The binder covered a largely nonpolar surface, formed by helices and neighbouring strands and loops, on a lipocalin/cytosolic fatty-acid binding domain-containing protein from Curculionidae. All structures and outcomes were computed rather than measured, and real binding may differ.

Target sequence: MSKLVGKYTHVRSENLDEYFKAVGVPYIPRKMMCASNPTIDISKSDDGKWTINTSTLFRTSTYTFNLGEEYEENMPGVVIKCTANLSDDKLIIECVSPDNSKVLRVYETTDDGMTITYKHEASGKEAVRHFKRTE

Starting antibody Fv: VH: EVQLVQSGAEVKKPGSSVKVSCKASGGTFSEFTYSWVRQAPGQGLEWMGVIIPAYGTTNYAQKFQGRVTITADESTSTAYMELSSLRSEDTAVYYCARTLNDDDLEESITYWGQGTLVTVSS VL: NFMLTQPHSVSESPGKTVTISCTRSSGDIFWGGVQWYQQRPGSAPTTVIYDGIFRPSGVPDRFSGSIDSSSNSASLTISGLKTEDEADYYCQSRRFFSRFKVFGGGTKLTVL

In silico complex, binder last:
């Protein structure tokens, strides 16, 4: 049922630089984010809460949420309001910044791992990170 | 050569609107972002907003949300800023500025227009 | 949101070195990025440092920028001061995940 539950390591990315540029990430942090190789741990508690832990060399972030309930993601200098839903075995997280710009992250299993697809509503730009399952 | 040439000074009454133009030359218009910044007499620089023609997106400072509209016309290589419901405290020099949308290389610097004085008085 | 704090004024003699600070009140200044502008009296601003550390063509190499994440600040350093460096200097940083920007209050540099 929770096919996404597991641990994953980054393999490759597509179009990240153009996506982050469209979203408005400045040059230096944009290049660092594009070069990062995150490890992702997706878990689900007994009471149905989802937790996504994302770790890079520089940063670890952890978000715990209920499906359909708004939660906050803390980015440097901004708080982003997000809602996660499950649709056709995909975890879809819709986030809205204070200036009403919308981004989506779509978590989807593959035969040996997972992809995260990033979509920026206003520009139509998309990117993908590919992950391999380790647990 | 990169140049930004702005429209001339304007005198406006409170409650009216002003639309300042910024004609760009040098390079491809849509490869740049266009920002508007103002400076009241004796004061510092205040960011108002930006348009990104390549993406069709804008961002405005909260202070100006609802009063400012930034637009661009690629066919004339011109960016515009319109500020409505003018007040005396809107008296300022208004600058346009552009930055290459891809800021990896030597084209990452901001280029500024000459400024447009808008005086709001009754 | 956040503020950028600069000293109101600094002064130094020709040939010496001055450093102008820019401290961000909240959010990591590294992730927001930093631009530095010079504005001489009666003139439009010009860029002297972009993305924290890079110098545009035509800006003397005695201008340099740095970022210190531990103090959440950026610095503009001008060595070998010349009288033509007398100007107002503004830092600028932006919010992560947008192109929303904030200017510092500005620093008047006097070369005595």
């Amino acid at each position: 049922m929770s096919k996404l539950v597991g641990k994953y390591t980054h393999v490759r990315s597509e179009n990240l630089d153009e996506y982050f540029k469209a979203v408005g990430v400045p040059y230096i942090p944009r290049k660092m984010m594009c070069a990062s190789n995150p490890t992702i741990d997706i878990s689900k508690s007994d009471d149905g809460k989802w937790t996504i832990n994302t770790s890079t060399l520089f940063r670890t972030s952890t978000y715990t949420f209920n499906l359909g309930e708004e939660y906050e993601e803390n980015m440097p200098g901004v708080v982003i309001k997000c809602t996660a839903n499950l649709s056709d075995d995909k975890l879809i997280i819709e986030c809205v910044s204070p200036d009403n710009s919308k981004v989506l992250r779509v978590y989807e299993t593959t035969d040996d791992g997972m992809t995260i697809t990033y979509k920026h509503e206003a520009s139509g730009k998309e990117a993908v990170r590919h992950f391999k399952r380790t647990e | 050569e990169v140049q930004l040439v702005q429209s001339g000074a304007e005198v406006k009454k409170p409650g009216s609107s002003v639309k300042v133009s910024c004609k760009a030359s040098g390079g491809t218009f849509s490869e740049f972002t266009y920002s508007w910044v103002r400076q009241a007499p004796g004061q510092g620089l205040e960011w108002m907003g930006v348009i990104i023609p390549a993406y069709g997106t804008t961002n405005y400072a909260q202070k100006f949300q609802g009063r400012v509209t930034i637009t661009a016309d690629e066919s004339t290589s011109t960016a515009y800023m319109e500020l409505s419901s003018l007040r005396s405290e809107d008296t300022a020099v208004y600058y346009c500025a552009r930055t290459l949308n891809d800021d990896d290389l030597e084209e990452s610097i901001t280029y500024w227009g000459q400024g447009t004085l808008v005086t709001v008085s009754s | 949101n956040f503020m950028l704090t600069q000293p109101h004024s600094v002064s130094e003699s020709p040939g010496k070195t001055v450093t102008i600070s820019c401290t961000r009140s909240s959010g990591d200044i590294f992730w927001g990025g930093v631009q530095w502008y010079q504005q001489r009296p009666g003139s439009a601003p010009t860029t002297v440092i972009y993305d924290g550390i890079f110098r545009p063509s035509g800006v003397p190499d005695r201008f340099s920028g740095s970022i210190d994440s531990s103090s959440n600040s950026a610095s503009l350093t001008i060595s070998g001061l010349k009288t033509e460096d007398e100007a107002d200097y503004y830092c600028q940083s932006r919010r992560f995940f947008s192109r929303f920007k904030v200017f510092g209050g500005g620093t008047k540099l006097t070369v005595l």

Binder residues are marked HC (heavy chain) or LC (light chain) and numbered sequentially along each chain; unmarked residues belong to the target. Each mutant was compared with its parent, the best design up to that point.

Mutant 1 carried glutamine in place of HC Tyr55, which lay against Ala22 and Ser123, and tyrosine in place of LC Arg95, which contacted Val78. Modelling suggested that it might bind as potently as the parent, which was retained. Glutamine kept both contacts, so neither seemed to require a ring; tyrosine found no steady partner.

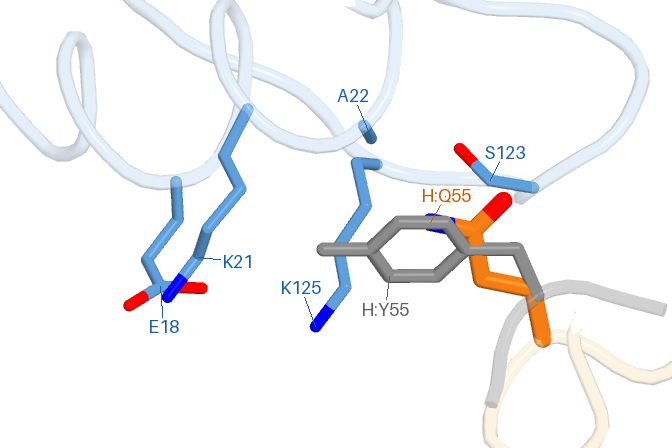
Glutamine in place of HC Tyr55 near Ala22 and Ser123 (old side chain gray, new orange, target residues blue). Each close-up shows one of several predicted models, with close polar atoms joined by dashes; some don't hold up in repeat predictions, and the text doesn't count them.

Mutant 2 had isoleucine in place of LC Phe54, which contacted Tyr27 and Ile28, and tryptophan in place of LC Phe97, which sat among Val23, Val25, Met75 and Ile80. It was predicted to be neither more nor less potent and was set aside. Tryptophan additionally reached Phe20, Met33 and Val78, while isoleucine disengaged and LC Trp31 left Met33. Gains and losses may have cancelled.

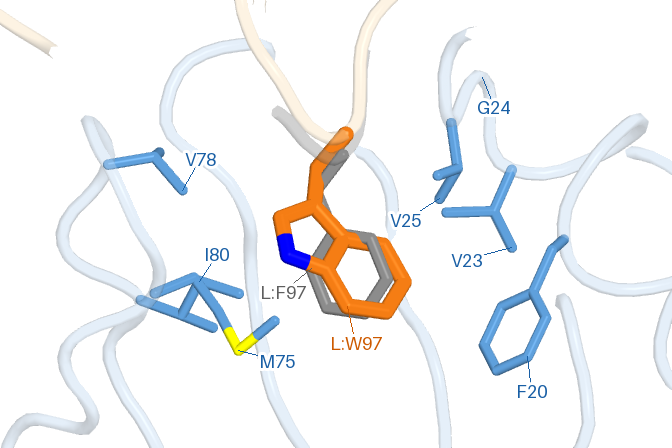
Tryptophan in place of LC Phe97 near Phe20, Val23, Met75 and Ile80.

Mutant 3 introduced valine in place of LC Trp31, which covered Pro29, Met33 and Pro76, and leucine in place of LC Gly33, which grazed Pro26. Computed target engagement was reduced, and the parent stood. The binder could not be placed reliably, leaving loss of the ring and crowding by leucine as conjectures.

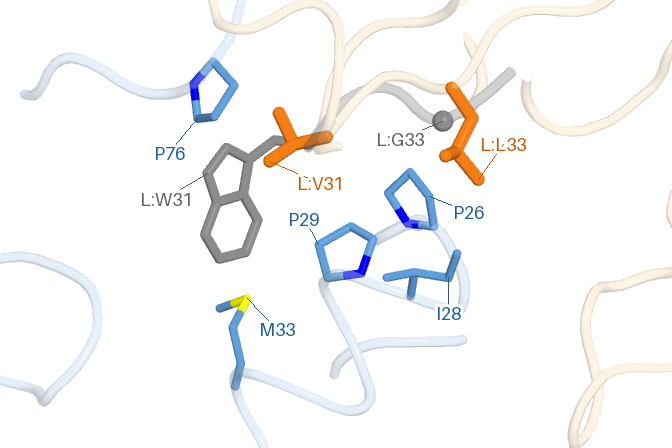
Valine and leucine in place of LC Trp31 and LC Gly33 near Pro26, Pro29 and Met33.

Mutant 4 combined methionine in place of LC Phe96, which contacted Val25, Met33, Met75 and Pro76, with threonine in place of LC Ser98, which skirted Val23, Gly24 and Asp99. Binding appeared about equally potent in the model, so neither was kept. Methionine held only Val25 and Pro76, perhaps offset by threonine settling against Asp99 and LC Phe97 reaching Val78.

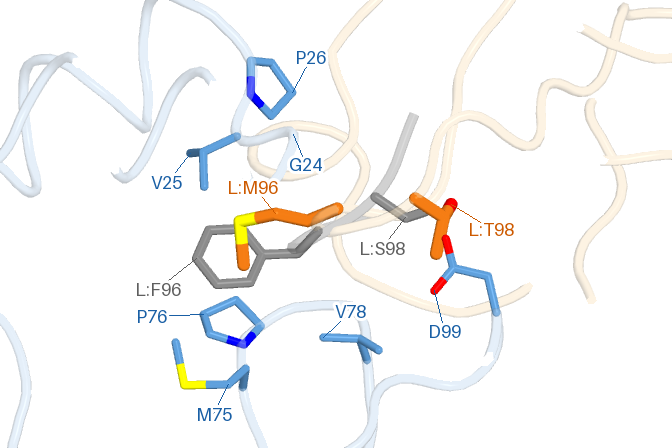
Methionine and threonine in place of LC Phe96 and LC Ser98 near Val25, Pro76 and Asp99.

Mutant 5 carried lysine in place of HC Leu105, which lacked a steady target partner, and phenylalanine in place of LC Trp31, over Pro29, Met33 and Pro76. These substitutions were predicted to render the binder more potent, and it became the parent. Phenylalanine rested on helical Ile28, Pro29 and Met32, LC Phe30 left Met32, and lysine remained unengaged. The ring probably suited this nonpolar face, but neither substitution could be credited alone.

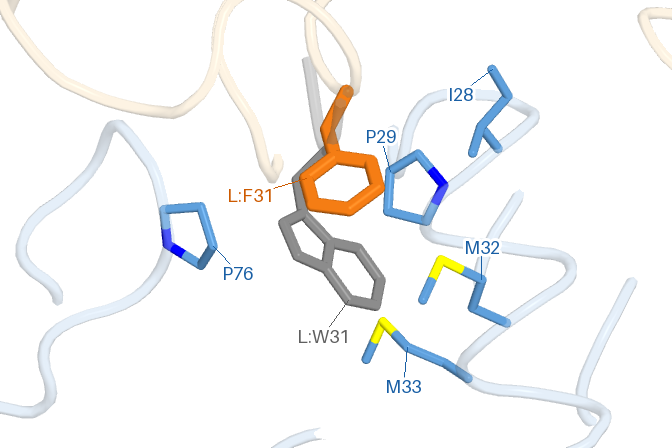
Phenylalanine in place of LC Trp31 near Ile28, Pro29 and Met32.

Mutant 6 had isoleucine in place of both HC Thr57, against Ala122, and LC Phe96, now against Val25, Pro26, Pro29, Met33, Met75 and Val78. Predicted engagement was comparable, and the parent was retained. HC Ile57 kept Ala122, while LC Ile96 kept Val25, Pro26 and Val78, suggesting that a smaller hydrophobic group could suffice.

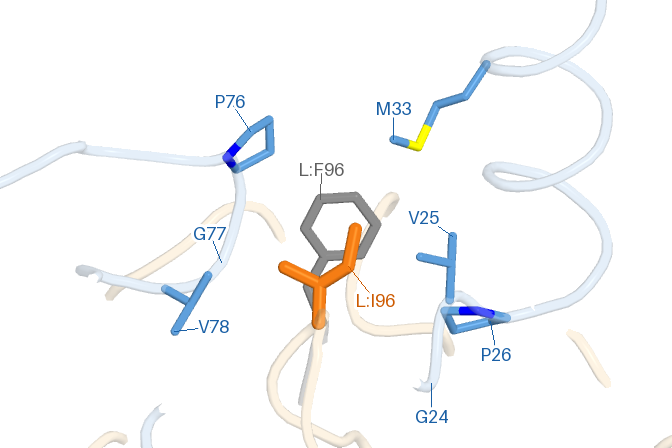
Isoleucine in place of LC Phe96 near Val25, Pro26 and Val78.

Mutant 7 paired glutamine in place of HC Tyr55, then touching Lys21, Ala22, Ser123 and Lys125, with leucine in place of LC Phe97, among Val23, Val25, Met75 and Ile80. The model suggested similar potency, and the pair was dropped. Glutamine contacted Ser123 and hydrogen-bonded to the Ala22 backbone, leucine kept Val23 and Met75, and HC Asp103 lost its salt bridge to Arg30. The new bond may have helped balance the losses.

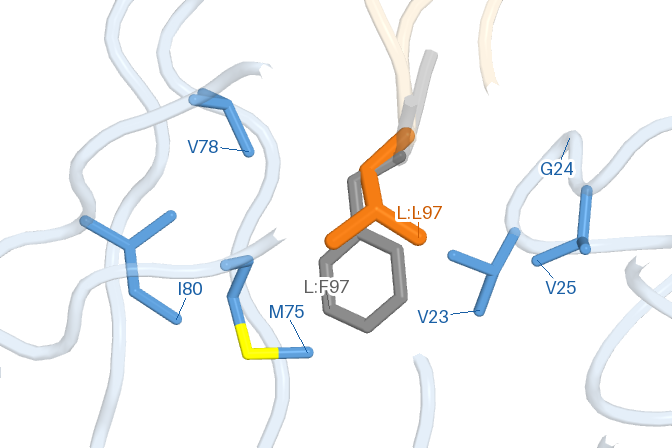
Leucine in place of LC Phe97 near Val23, Val25, Met75 and Ile80.

Mutant 8 introduced valine in place of LC Arg95, against Val78, and glycine in place of LC Phe96, whose partners included Val25, Met33 and Met75. It was predicted to bind less potently and was discarded. Valine preserved the Val78 contact, but glycine only brushed that residue, probably leaving the hydrophobic patch unfilled.

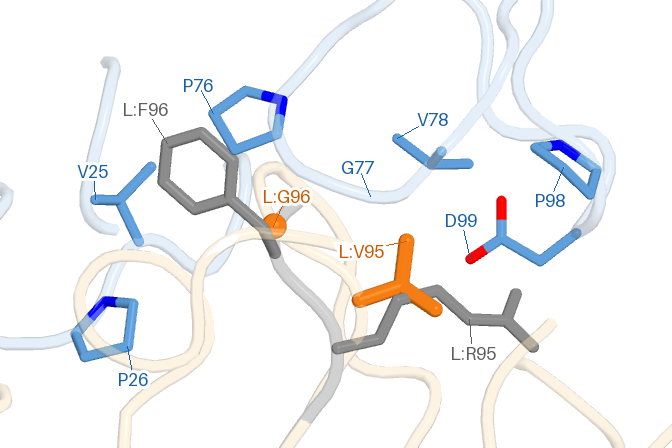
Valine and glycine in place of LC Arg95 and LC Phe96 near Val25, Pro26 and Val78.

Mutant 9 carried glutamine in place of HC Asn59, hydrogen-bonded to Asp99, and histidine in place of LC Arg94, which contacted Pro26 and hydrogen-bonded to the Gly24 backbone. Modelled engagement changed little, and the parent stood. Both new polar side chains reproduced these interactions, which likely explained the tolerance.

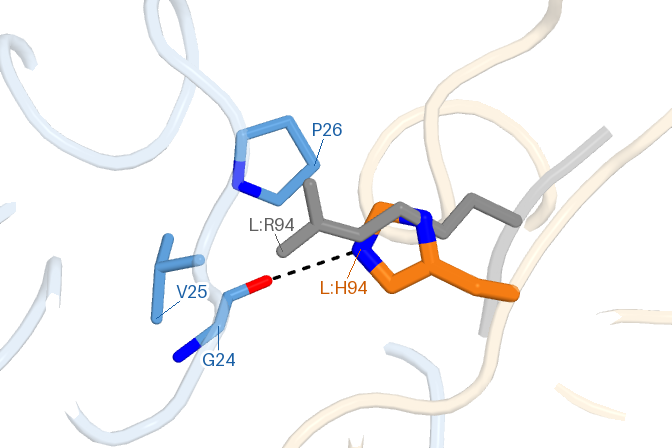
Histidine in place of LC Arg94 near Gly24, Val25 and Pro26.

Mutant 10 had alanine in place of LC Gly27, which grazed Pro76 and Gly77, and leucine in place of LC Phe97, among Val23, Val25, Met75 and Ile80. Modelling indicated that the pair might render the binder far more potent, and both were carried forward. Alanine remained peripheral, leucine packed only against Met75, and LC Phe30 gained Pro29 and Met32. Because mutant 7 shared the leucine without benefit, alanine plausibly contributed, perhaps by stiffening its loop, although it was not tested alone.

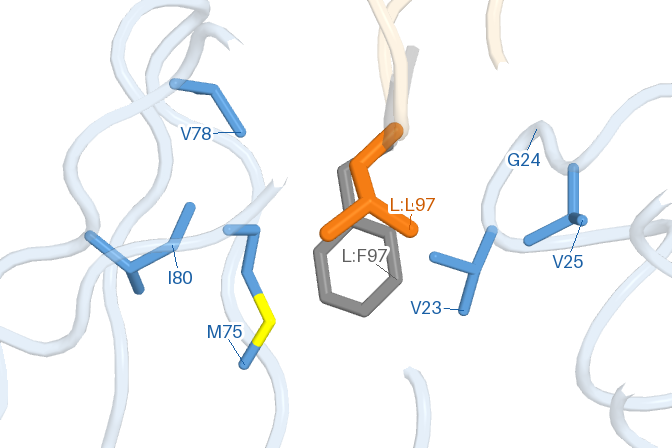
Leucine in place of LC Phe97 near Gly24, Met75 and Val78.

Mutant 11 combined glycine in place of LC Ala27, beside Pro76 and Gly77, with leucine in place of LC Arg95, against Val78. Predicted engagement was greatly reduced, and neither was kept. Both new residues merely skimmed the target, while LC Phe31 left Met32 and LC Phe54 left Tyr27. A looser loop was a possible cause, but leucine could have shared responsibility.

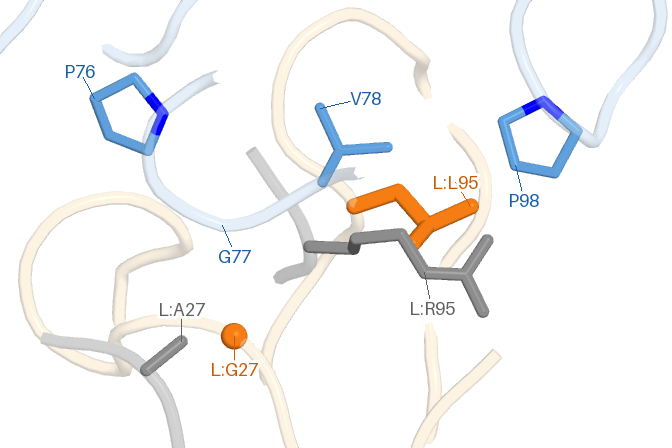
Glycine and leucine in place of LC Ala27 and LC Arg95 near Pro76, Gly77 and Val78.

Mutant 12 introduced tryptophan in place of HC Asp102, salt-bridged to Lys21 but near the like-charged Glu18, and tyrosine in place of LC Ala27, beside Pro76 and Gly77. It was computed to be less potent, and the parent remained. Tyrosine lay against Gly77, while tryptophan made no lasting contact. Losing the salt bridge or adding bulk beside the target loop may have been costly.

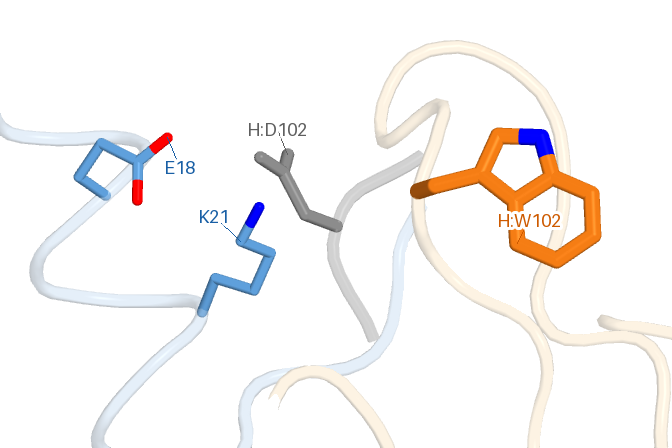
Tryptophan in place of HC Asp102 near Glu18 and Lys21.

Mutant 13 carried histidine in place of HC Asn101, which had no steady target contact, and aspartate in place of LC Gly32, which brushed Pro26. The model suggested far less potent binding, and the mutant was discarded. Neither position gained partners, but LC Phe30 lost Pro29 and Met32. A charged side chain may have disturbed that binder loop beside nonpolar surface.

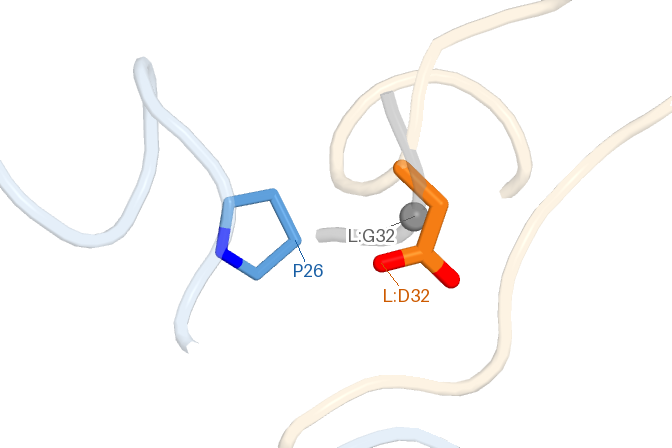
Aspartate in place of LC Gly32 near Pro26.

Mutant 14 had tryptophan in place of LC Phe31, over Pro29, Met32 and Pro76, and glycine in place of LC Phe96, against Val25, Met33, Met75 and Pro76. Computed engagement fell sharply, and the parent stood. Tryptophan exchanged Met32 for Met33, and glycine formed only a backbone hydrogen bond with Gly77. As in mutant 8, lost hydrophobic packing at LC position 96 was the likely cost.

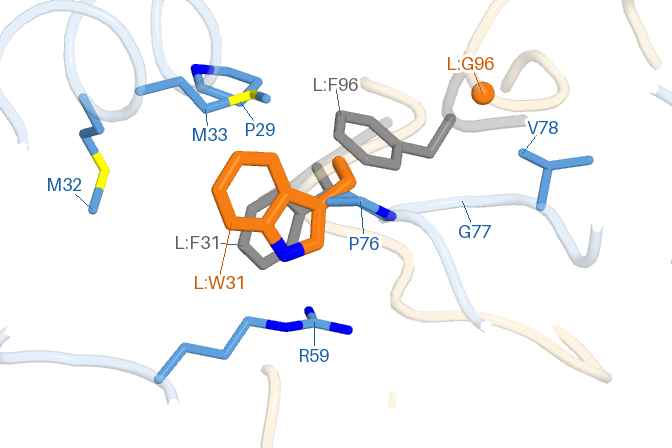
Tryptophan and glycine in place of LC Phe31 and LC Phe96 near Pro29, Met33 and Gly77.

Mutant 15 paired leucine in place of HC Asp104, which grazed Tyr27 and Arg30, with glutamate in place of LC Phe31, over Pro29, Met32 and Pro76. It was predicted to be far less potent and was dropped. No reliable complex emerged, although burying a carboxylate against proline and methionine would probably be unfavorable.

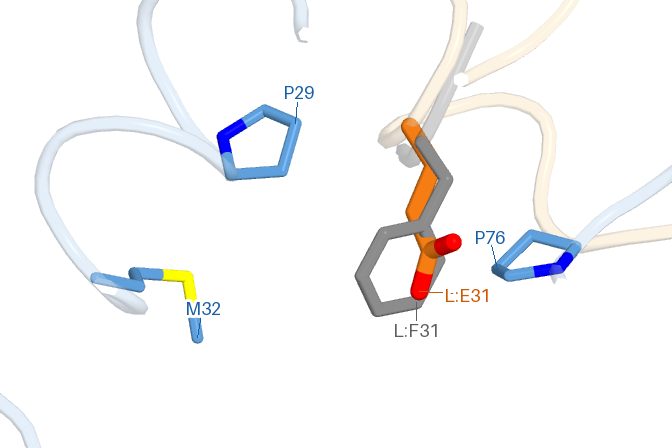
Glutamate in place of LC Phe31 near Pro29, Met32 and Pro76.

Mutant 16 carried tryptophan in place of LC Phe31, over Pro29, Met32 and Pro76, and serine in place of LC Asp51, against Tyr27. Modelling suggested more potent binding, and both were kept. Tryptophan retained those partners and added Met33, while serine only brushed Tyr27 and Ile28. Broader ring coverage, removal of a charge beside the helix, or both may have helped.

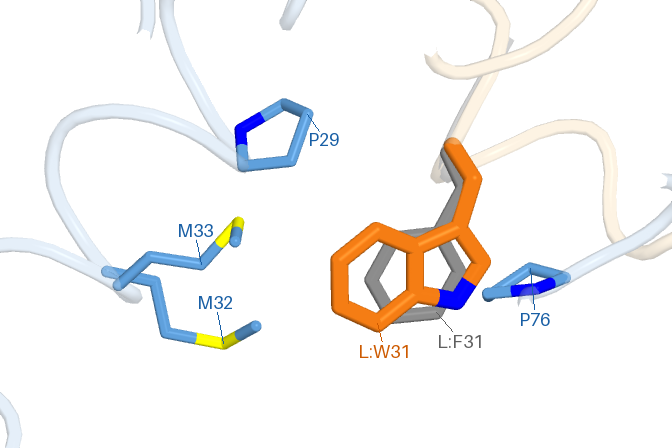
Tryptophan in place of LC Phe31 near Pro29, Met32, Met33 and Pro76.

Mutant 16 was the best design overall, with a confidently modelled interface and predicted binding far better than at the start. It differed from the starting design by HC Lys105, LC Ala27, LC Ser51 and LC Leu97, LC position 31 having returned to tryptophan.

Final sequence: VH: EVQLVQSGAEVKKPGSSVKVSCKASGGTFSEFTYSWVRQAPGQGLEWMGVIIPAYGTTNYAQKFQGRVTITADESTSTAYMELSSLRSEDTAVYYCARTLNDDDKEESITYWGQGTLVTVSS VL: NFMLTQPHSVSESPGKTVTISCTRSSADIFWGGVQWYQQRPGSAPTTVIYSGIFRPSGVPDRFSGSIDSSSNSASLTISGLKTEDEADYYCQSRRFLSRFKVFGGGTKLTVL

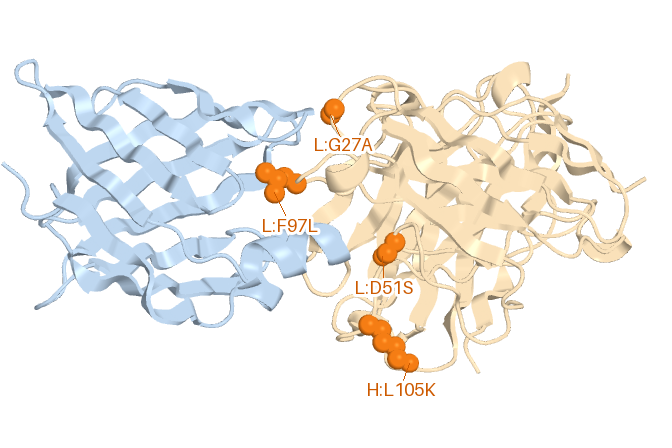
The final complex, with the target pale blue, the binder pale orange and side chains differing from the start as orange spheres.

Overall, the predictions favored a hydrophobic interface carried mainly by LC: aromatic rings at LC positions 30 and 31 over the Ile28 to Met33 helical face, and a substantial nonpolar side chain at LC position 96 against Val25 and its surroundings. LC position 97 accepted leucine or an aromatic ring against Met75. Hydrogen bonds from LC Leu97 and LC Arg99 to the target backbone complemented this packing. Alanine at LC position 27 and serine at LC position 51 accompanied gains, although paired substitutions left individual contributions uncertain. The predictions disfavored designs with glycine at LC position 96, valine or glutamate at LC position 31, aspartate or leucine in place of LC Gly32 or LC Gly33 respectively, or bulky rings at both LC position 27 and HC position 102.